Engineer: The target is a Hyphomicrobiales protein containing a type IV restriction endonuclease Mrr domain. Its site spans helices, strands and loops, and our binder is a 90-residue miniprotein.

Target sequence: MPQEVVRRWGLDARASFRLIGEQIDGSFEHRGTVYLIEAKWTNARTDAASLRSFQEKAGDGFEGTRGLFVSYSGFTVEGLHAFNAKRVILMDGMDVFHALWRRISLDEVIAAKFRRGTEERRPLIQVSELFPQ

Starting binder: MKRLEYEMPVGDILVKIIIEEIDEKKIRVIIEFDGKRVERILDASLGIAGASKDIKEILKEVKEKNPKNSSPIIIILALALPVLIDALKQ

Folding the sequences together gives this model.
Amino acid sequence: MPQEVVRRWGLDARASFRLIGEQIDGSFEHRGTVYLIEAKWTNARTDAASLRSFQEKAGDGFEGTRGLFVSYSGFTVEGLHAFNAKRVILMDGMDVFHALWRRISLDEVIAAKFRRGTEERRPLIQVSELFPQ
Amino acid sequence: MKRLEYEMPVGDILVKIIIEEIDEKKIRVIIEFDGKRVERILDASLGIAGASKDIKEILKEVKEKNPKNSSPIIIILALALPVLIDALKQ
């Protein structure tokens, strides 16, 4: 049996999801915190209306519920400027790419983005900045 | 001729993703997990725009083959497949 800690690129708790068009909507639990997730792989950047809708859904959740919004094609400038949710973090395709290539687990990305992104009000603080090497 | 292989553990299951070019327009996506296999040939000549519906169908088939344990795998594949497909075409 390996004596080293094996890094996992995955969620290790209860999860649910729905497939809707070219996206998933769902939830998962991570370290006792429930996350709402929306992940889109369409060719369009996610706009302000979509982000507001997700913010409201996350805000209607239990106290302590967080949100993770992943948009492979990224976000519009107007969407990012209008975004103000304190408990939602964002990822774009470059974030996912860097995490995969550098073998940074999803839970490490979530923790780093939540800590720095929420405290600095930078919900799309990039993986490349959070993990500079 | 291009081929990408990526392995990731999701819980106790090792998920292997293989993406290979067949010709200028078509790629083969193979997902191996828990002794099962999903394979789909798709048109990725326009990047994600051409492959987005096929990604949904791959995820459906993975769910059908492993309904008890598919949710974490489905979430991770939804994040990884668009990135890996696009990386192959770059």
């Amino acid at each position: 049996m390996p004596q080293e800690v094996v890094r996992r690129w995955g969620l290790d708790a209860r999860a649910s999801f729905r497939l809707i068009g070219e996206q998933i909507d769902g939830s998962f639990e991570h370290r006792g915190t429930v996350y709402l997730i929306e992940a889109k792989w369409t060719n369009a950047r996610t706009d302000a209306a979509s982000l507001r809708s997700f913010q409201e859904k996350a805000g209607d959740g239990f106290e302590g519920t967080r949100g993770l919004f992943v948009s492979y094609s990224g976000f519009t400038v107007e969407g990012l400027h209008a975004f103000n949710a304190k408990r939602v973090i964002l990822m774009d395709g470059m974030d996912v790419f860097h995490a995969l290539w550098r073998r940074i687990s999803l839970d490490e990305v979530i923790a780093a983005k939540f800590r720095r992104g929420t405290e600095e009000r930078r919900p799309l603080i990039q993986v490349s900045e959070l993990f500079p090497q | 001729m291009k081929r990408l292989e990526y392995e990731m553990p999701v819980g106790d299951i090792l998920v292997k993703i293989i993406i290979e070019e067949i010709d200028e327009k078509k790629i083969r996506v193979i997902i191996e997990f828990d002794g099962k296999r999903v394979e789909r040939i798709l048109d990725a000549s326009l990047g994600i725009a051409g492959a987005s519906k096929d990604i949904k169908e791959i995820l459906k088939e993975v769910k059908e083959k492993n309904p008890k344990n598919s949710s974490p795998i489905i979430i991770i594949l939804a994040l990884a497949l668009p990135v890996l497909i696009d990386a192959l075409k770059q």

Analyst: Every structure and outcome here is computed, and nothing is measured in a lab. Mutations and bare position numbers refer to the binder; three-letter residues are the target's unless marked otherwise.

Engineer: The first trial is Y6F+K63M+I75M+L79Q. Position 6 hydrogen-bonds to Leu100's backbone, 63 touches Phe17, 75 touches Leu11, and 79 nestles among Trp9, Val70 and Leu106. Does the variant gain or lose predicted affinity?

Analyst: It loses heavily, with no reliable binding arrangement. Polar glutamine among greasy side chains is a plausible cause, though not an isolated one.

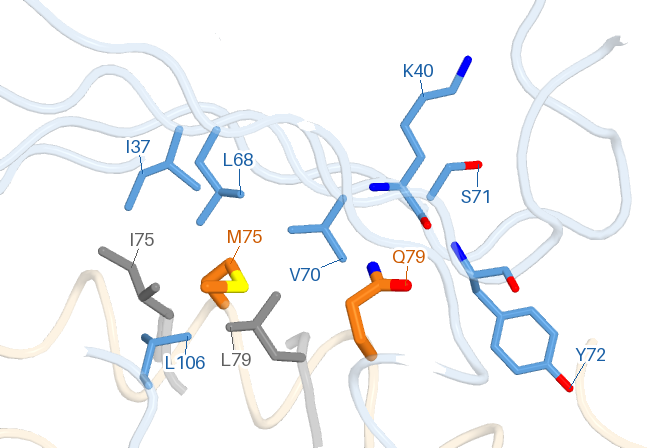
I75M and L79Q near target Val70 and Leu106, with old side chains gray, new ones orange and target residues blue. The close-ups each come from a single predicted structure, whose polar contacts are dashed; the text follows the consensus of the predictions, so the two can differ.

Engineer: Y6N+G11D+A78K+A80V changes that tyrosine again, a glycine bonding through its backbone to Arg8, and alanines against Ile24 and Trp41 (78) and Leu100 (80). Does it favour binding or disfavour it?

Analyst: It strongly disfavours predicted binding. The binder shifts, asparagine only grazes Leu100, aspartate holds nothing steadily, and lysine keeps Ile24 but loses Trp41. Larger side chains may crowd the interface.

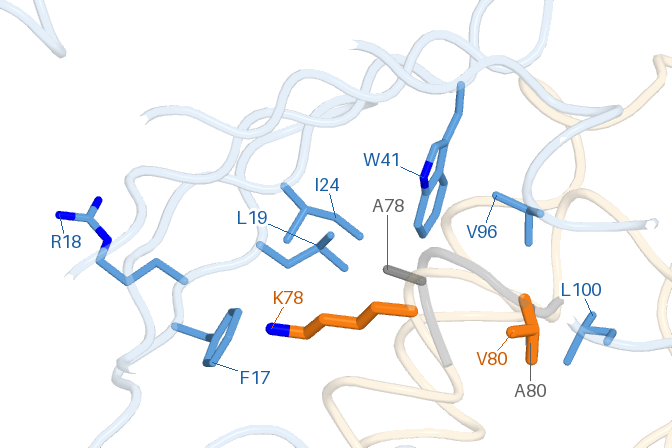
A78K and A80V near target Ile24, Trp41 and Leu100.

Engineer: In A49R+A80R+V83A+L84F, position 49 starts against Asn43 and the others against Leu100, with 83 also reaching Tyr72, Val96 and Phe97. Is it a stronger or weaker binder than the start?

Analyst: Much weaker, in prediction, and it cannot be placed with confidence. Shrinking valine and adding charge probably spoil this hydrophobic patch.

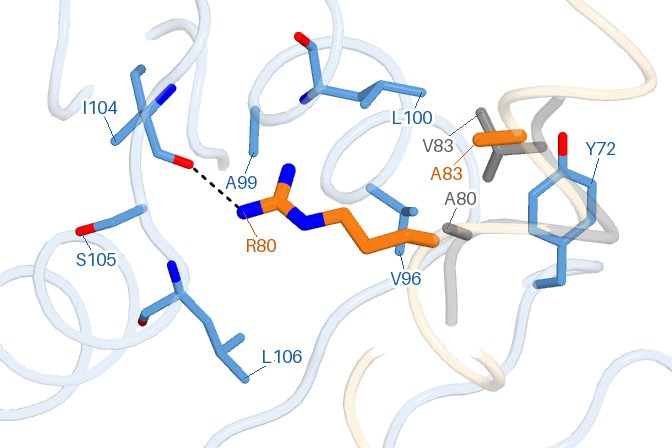
V83A and A80R near target Tyr72, Val96 and Leu100.

Engineer: For D12E+I48H+K56W+P82Y, positions 48 and 82 rest on Tyr72, while 12 brushes Arg8 and 56 brushes Leu19, Gly21 and Trp41. Is affinity gained or lost?

Analyst: A large loss is predicted, leaving no dependable complex. The new rings may be too bulky.

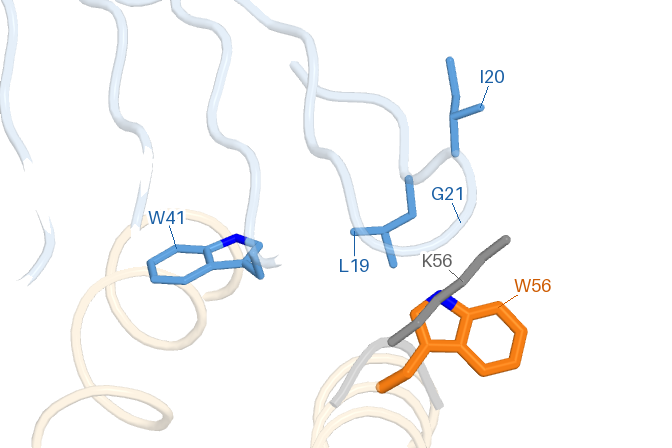
K56W near target Leu19, Gly21 and Trp41.

Engineer: P9S replaces a first-strand proline lying against Arg8. Does that favour binding?

Analyst: It favours predicted binding and becomes the reference, our best design so far. Serine forms backbone hydrogen bonds with Arg7 and Trp9, perhaps helped by the amide hydrogen that proline lacks. Binder Leu14 also gains contact with Val6.

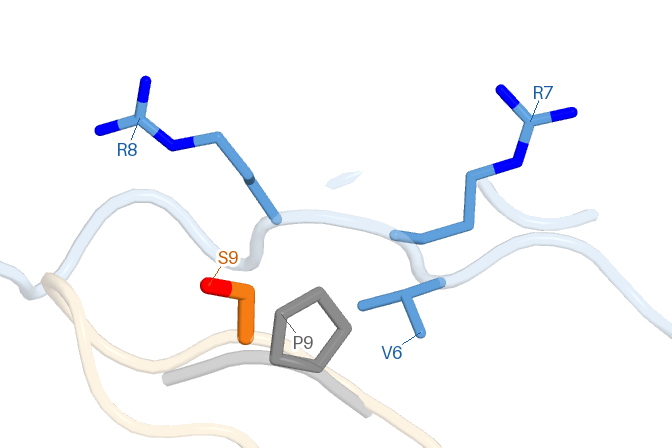
P9S near target Val6, Arg7 and Arg8.

Engineer: Next is M8I+G47S+I76F+A87V. Positions 8 and 76 touch Trp9, 76 also meets Leu11, and 47 and 87 lack steady partners. Stronger or weaker than the reference?

Analyst: Stronger, by prediction, so all four carry forward. Isoleucine touches Arg8 and Trp9, serine hydrogen-bonds to Asn43, phenylalanine spans Trp9 and Leu100, and valine meets Phe97 and Trp101. Fuller hydrophobic packing may contribute, but no single mutation earns the credit.

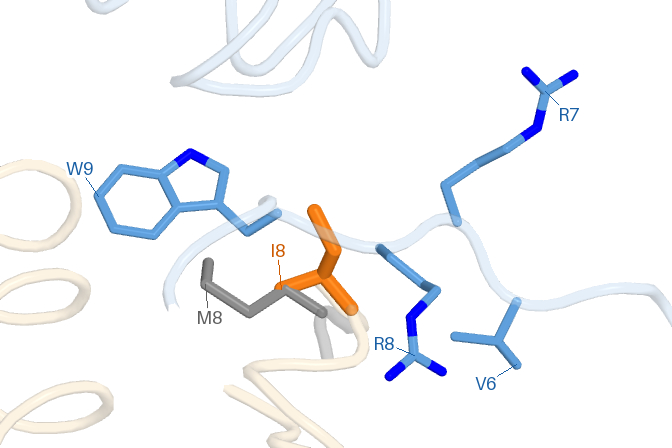
M8I near target Arg8 and Trp9.

Engineer: I22P+F76E+L79F+V87R replaces that new phenylalanine and valine, the leucine against Trp9 and Val70, and a second-strand isoleucine without steady target contact. Does affinity rise or fall?

Analyst: Predicted affinity falls sharply. Position 79 reaches further, to Ile37 and Leu68, but glutamate only skims Trp9 and arginine loses Trp101. Charge probably suits these aromatic surfaces poorly, and proline may disturb its strand.

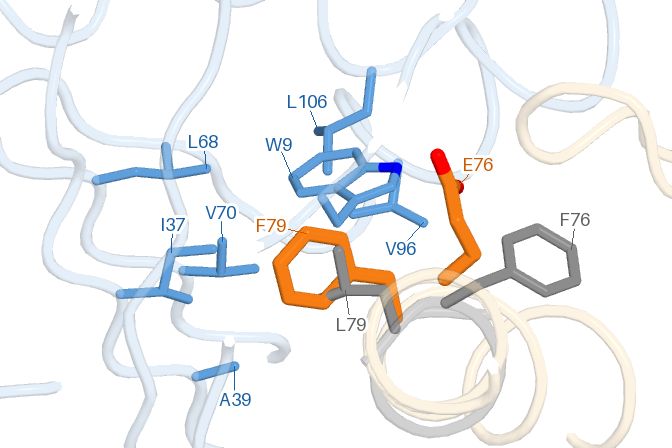
L79F and F76E near target Trp9, Ile37 and Leu68.

Engineer: With S47K+I48K+S71A+F76Y, the old serines hydrogen-bond to Asn43 and Ala15's backbone, respectively; 48 touches Trp41, and 76 Trp9 and Leu100. Is binding favoured or disfavoured?

Analyst: Strongly disfavoured, as modelled. Both serine bonds vanish, 48 leaves Trp41, and tyrosine keeps only Trp9. Those small polar anchors may matter.

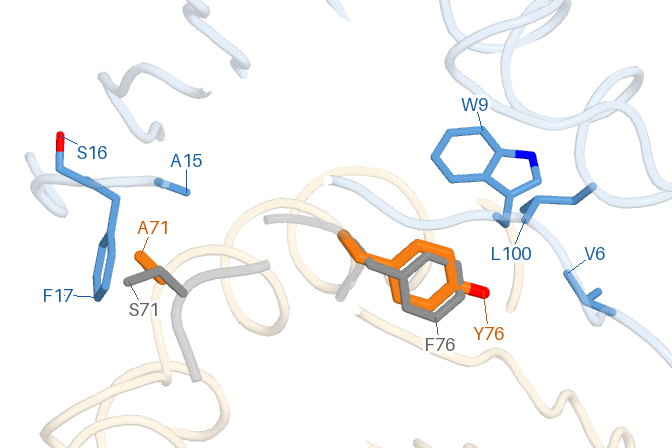
S71A and F76Y near target Trp9, Ala15 and Phe17.

Engineer: G11S+F76L+L79I+V87L alters the glycine bonded to Arg8 and three second-helix residues covering Trp9, Val70, Phe97, Leu100 and Trp101. Stronger or weaker?

Analyst: Predicted to be weaker. Serine bonds to Leu11's backbone instead, while 76 loses Leu100, 79 loses Val70 and 87 loses Trp101. Despite some new contacts, shape seems to matter beyond hydrophobicity.

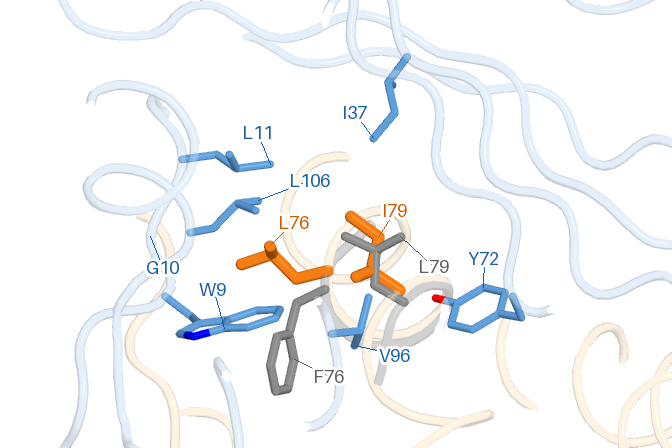
L79I and F76L near target Trp9, Ile37 and Val96.

Engineer: Y6R+I8E+P72F+A78I changes residues touching Leu100 and Arg103 (6), Arg8 and Trp9 (8), Ala15 (72) and Ile24 (78). Does it gain or lose affinity?

Analyst: It loses predicted affinity. Glutamate forms a salt bridge with Arg103, but the new arginine brings positive charge near that same residue, and binder Ser9 loses its bond to Arg7. These costs may outweigh phenylalanine's new contacts with Leu11 and Asp12.

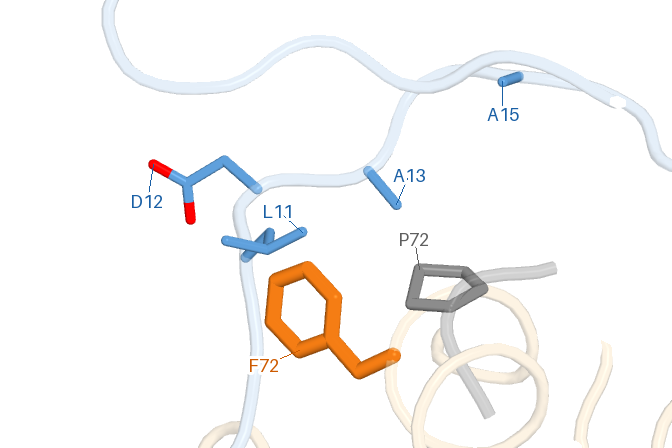
P72F near target Leu11, Asp12 and Ala15.

Engineer: In L14W+I55V+S71L+V83D, the old residues meet Val6, Trp41, Ala15 and the patch around Val96, respectively. Favourable for binding, or unfavourable?

Analyst: Very unfavourable in the prediction, which settles on no trustworthy placement. Burying aspartate in a hydrophobic patch is one likely problem.

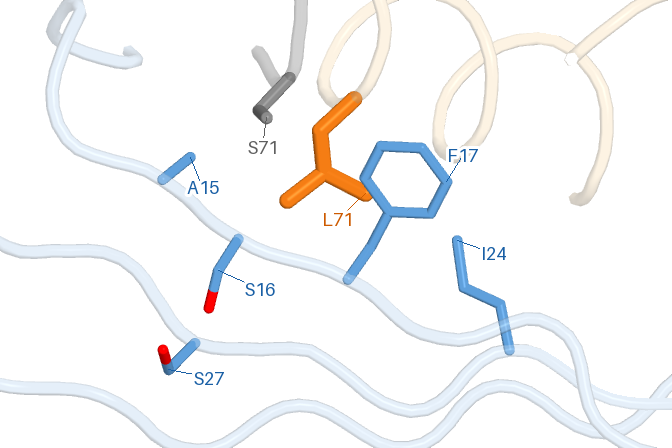
S71L, laid onto the earlier design's pose, near target Ala15 and Phe17.

Engineer: I8T alone replaces the isoleucine against Arg8 and Trp9. Stronger or weaker?

Analyst: Neither; predicted binding is about on par, so the reference stays. Threonine hydrogen-bonds to Arg7's backbone, possibly offsetting the lost packing.

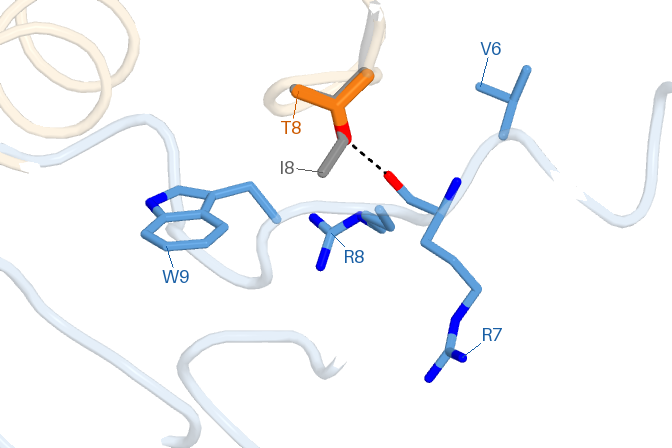
I8T near target Arg7, Arg8 and Trp9.

Engineer: Y6L+I8Q+I74Y+V87N changes that isoleucine, the tyrosine bonded to Leu100, position 74 against Phe17, and 87 against Phe97 and Trp101. Is affinity gained or lost?

Analyst: Much is lost, as computed. Leucine touches Leu100 without the hydrogen bond, glutamine keeps only Trp9, 74 hardly reaches Phe17, and asparagine loses Trp101. These losses probably add up.

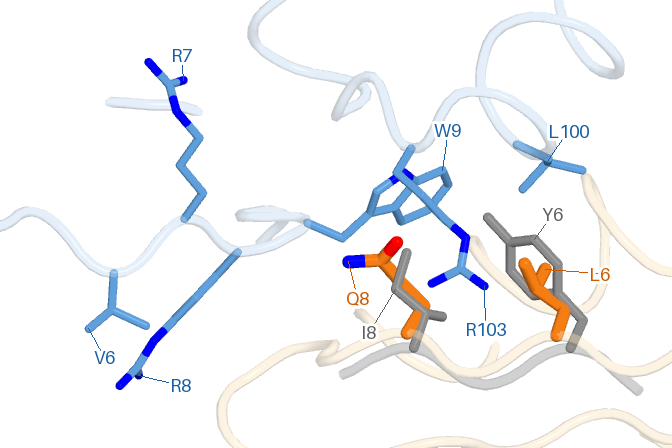
I8Q and Y6L near target Trp9, Leu100 and Arg103.

Engineer: Consider Y6D+K63Q+P72L+F76I, where 6 holds Leu100 and Arg103, 63 touches Phe17, 72 touches Ala15, and 76 spans Trp9 and Leu100. Does it favour binding?

Analyst: It disfavours predicted binding. Positions 63 and 72 keep their partners, but aspartate has no steady one and isoleucine merely brushes Leu106. Removing both aromatic rings may be responsible.

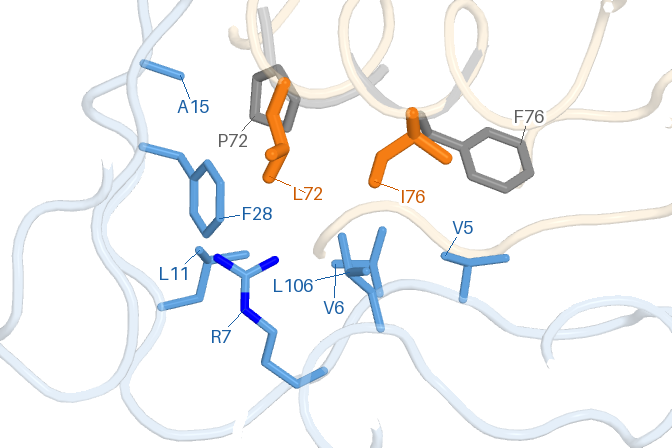
P72L and F76I near target Leu11, Ala15 and Leu106.

Engineer: I8R+S9P+A44S+K68E replaces the isoleucine on Arg8 and Trp9, the serine paired with Arg7 and Trp9, and two loop residues without steady contacts. Stronger or weaker?

Analyst: Stronger in prediction, making it the new reference. The binder's arginine hydrogen-bonds to the backbones of target Arg7, Arg8, Ala99 and Ile104, which may outweigh repulsion from nearby Arg103. The restored proline keeps the Trp9 backbone bond, so serine is not essential there. Neither loop mutation makes steady contact, though their effects aren't separated.

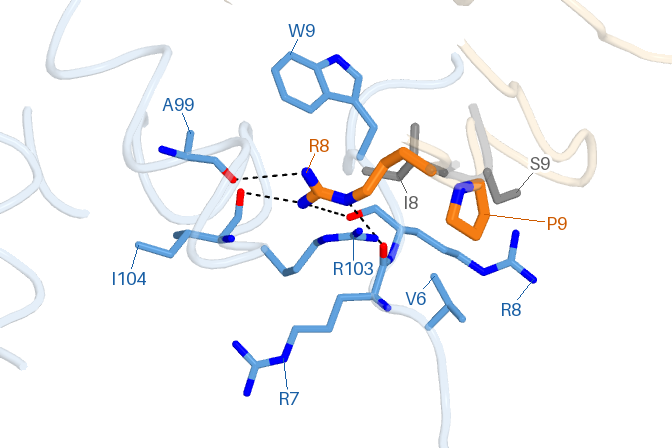
I8R and S9P near target Arg7, Trp9, Ala99 and Ile104.

Engineer: In A49M+I55F+P82V+V87L, the first three positions engage Trp41, and 87 lies on Phe97 and Trp101. Does affinity rise or fall?

Analyst: Modelled affinity drops steeply, and the binder finds no convincing seat. The fit around Trp41 may not tolerate reshaping.

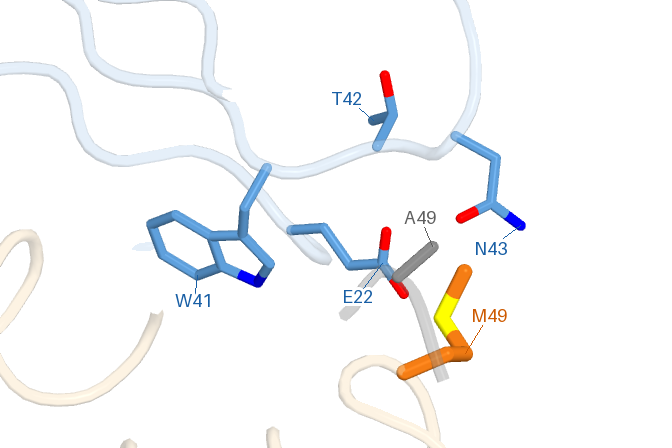
A49M near target Trp41, Thr42 and Asn43.

Engineer: F76V replaces the ring resting on Trp9. Is binding favoured or disfavoured?

Analyst: Strongly disfavoured, by prediction. Valine still touches Trp9, but binder Arg8 loses its bonds to Ala99 and Ile104, and binder Pro9 its bond to Trp9. This lone mutation suggests phenylalanine helps hold the first strand in place.

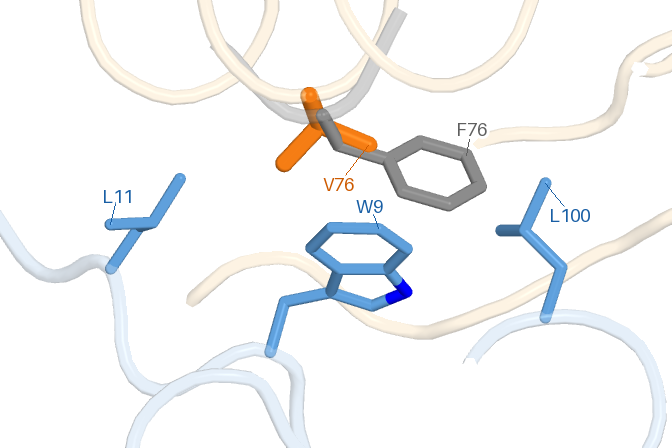
F76V near target Trp9, Leu11 and Leu100.

Engineer: Which design is best overall?

Analyst: The one carrying M8R+A44S+G47S+K68E+I76F+A87V, with position 9 back to proline. It is predicted to bind far better than the start, with a confidently modelled interface.

Final binder: MKRLEYERPVGDILVKIIIEEIDEKKIRVIIEFDGKRVERILDSSLSIAGASKDIKEILKEVKEKNPENSSPIIIFLALALPVLIDVLKQ

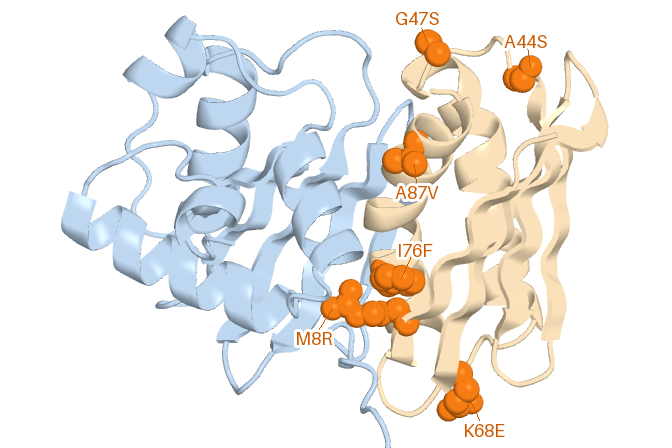
The final complex, with target pale blue, binder pale orange and side chains differing from the start as orange spheres.

Engineer: What does this target want from a binder?

Analyst: On the first strand, the predictions favour hydrogen bonds to target backbone, from tyrosine at 6, arginine at 8 and the main chain at 9. On the second helix, they favour phenylalanine at 76, leucine at 79 and valines at 83 and 87 against hydrophobic surfaces. Alanine at 49, isoleucine at 55 and proline at 82 fit around Trp41, while serines at 47 and 71 supply polar anchors.

They disfavour shrinking 76 and, less certainly because those mutations come in groups, replacing the tyrosine at 6, adding bulk around Trp41, or putting polar or charged side chains on the second helix's hydrophobic face.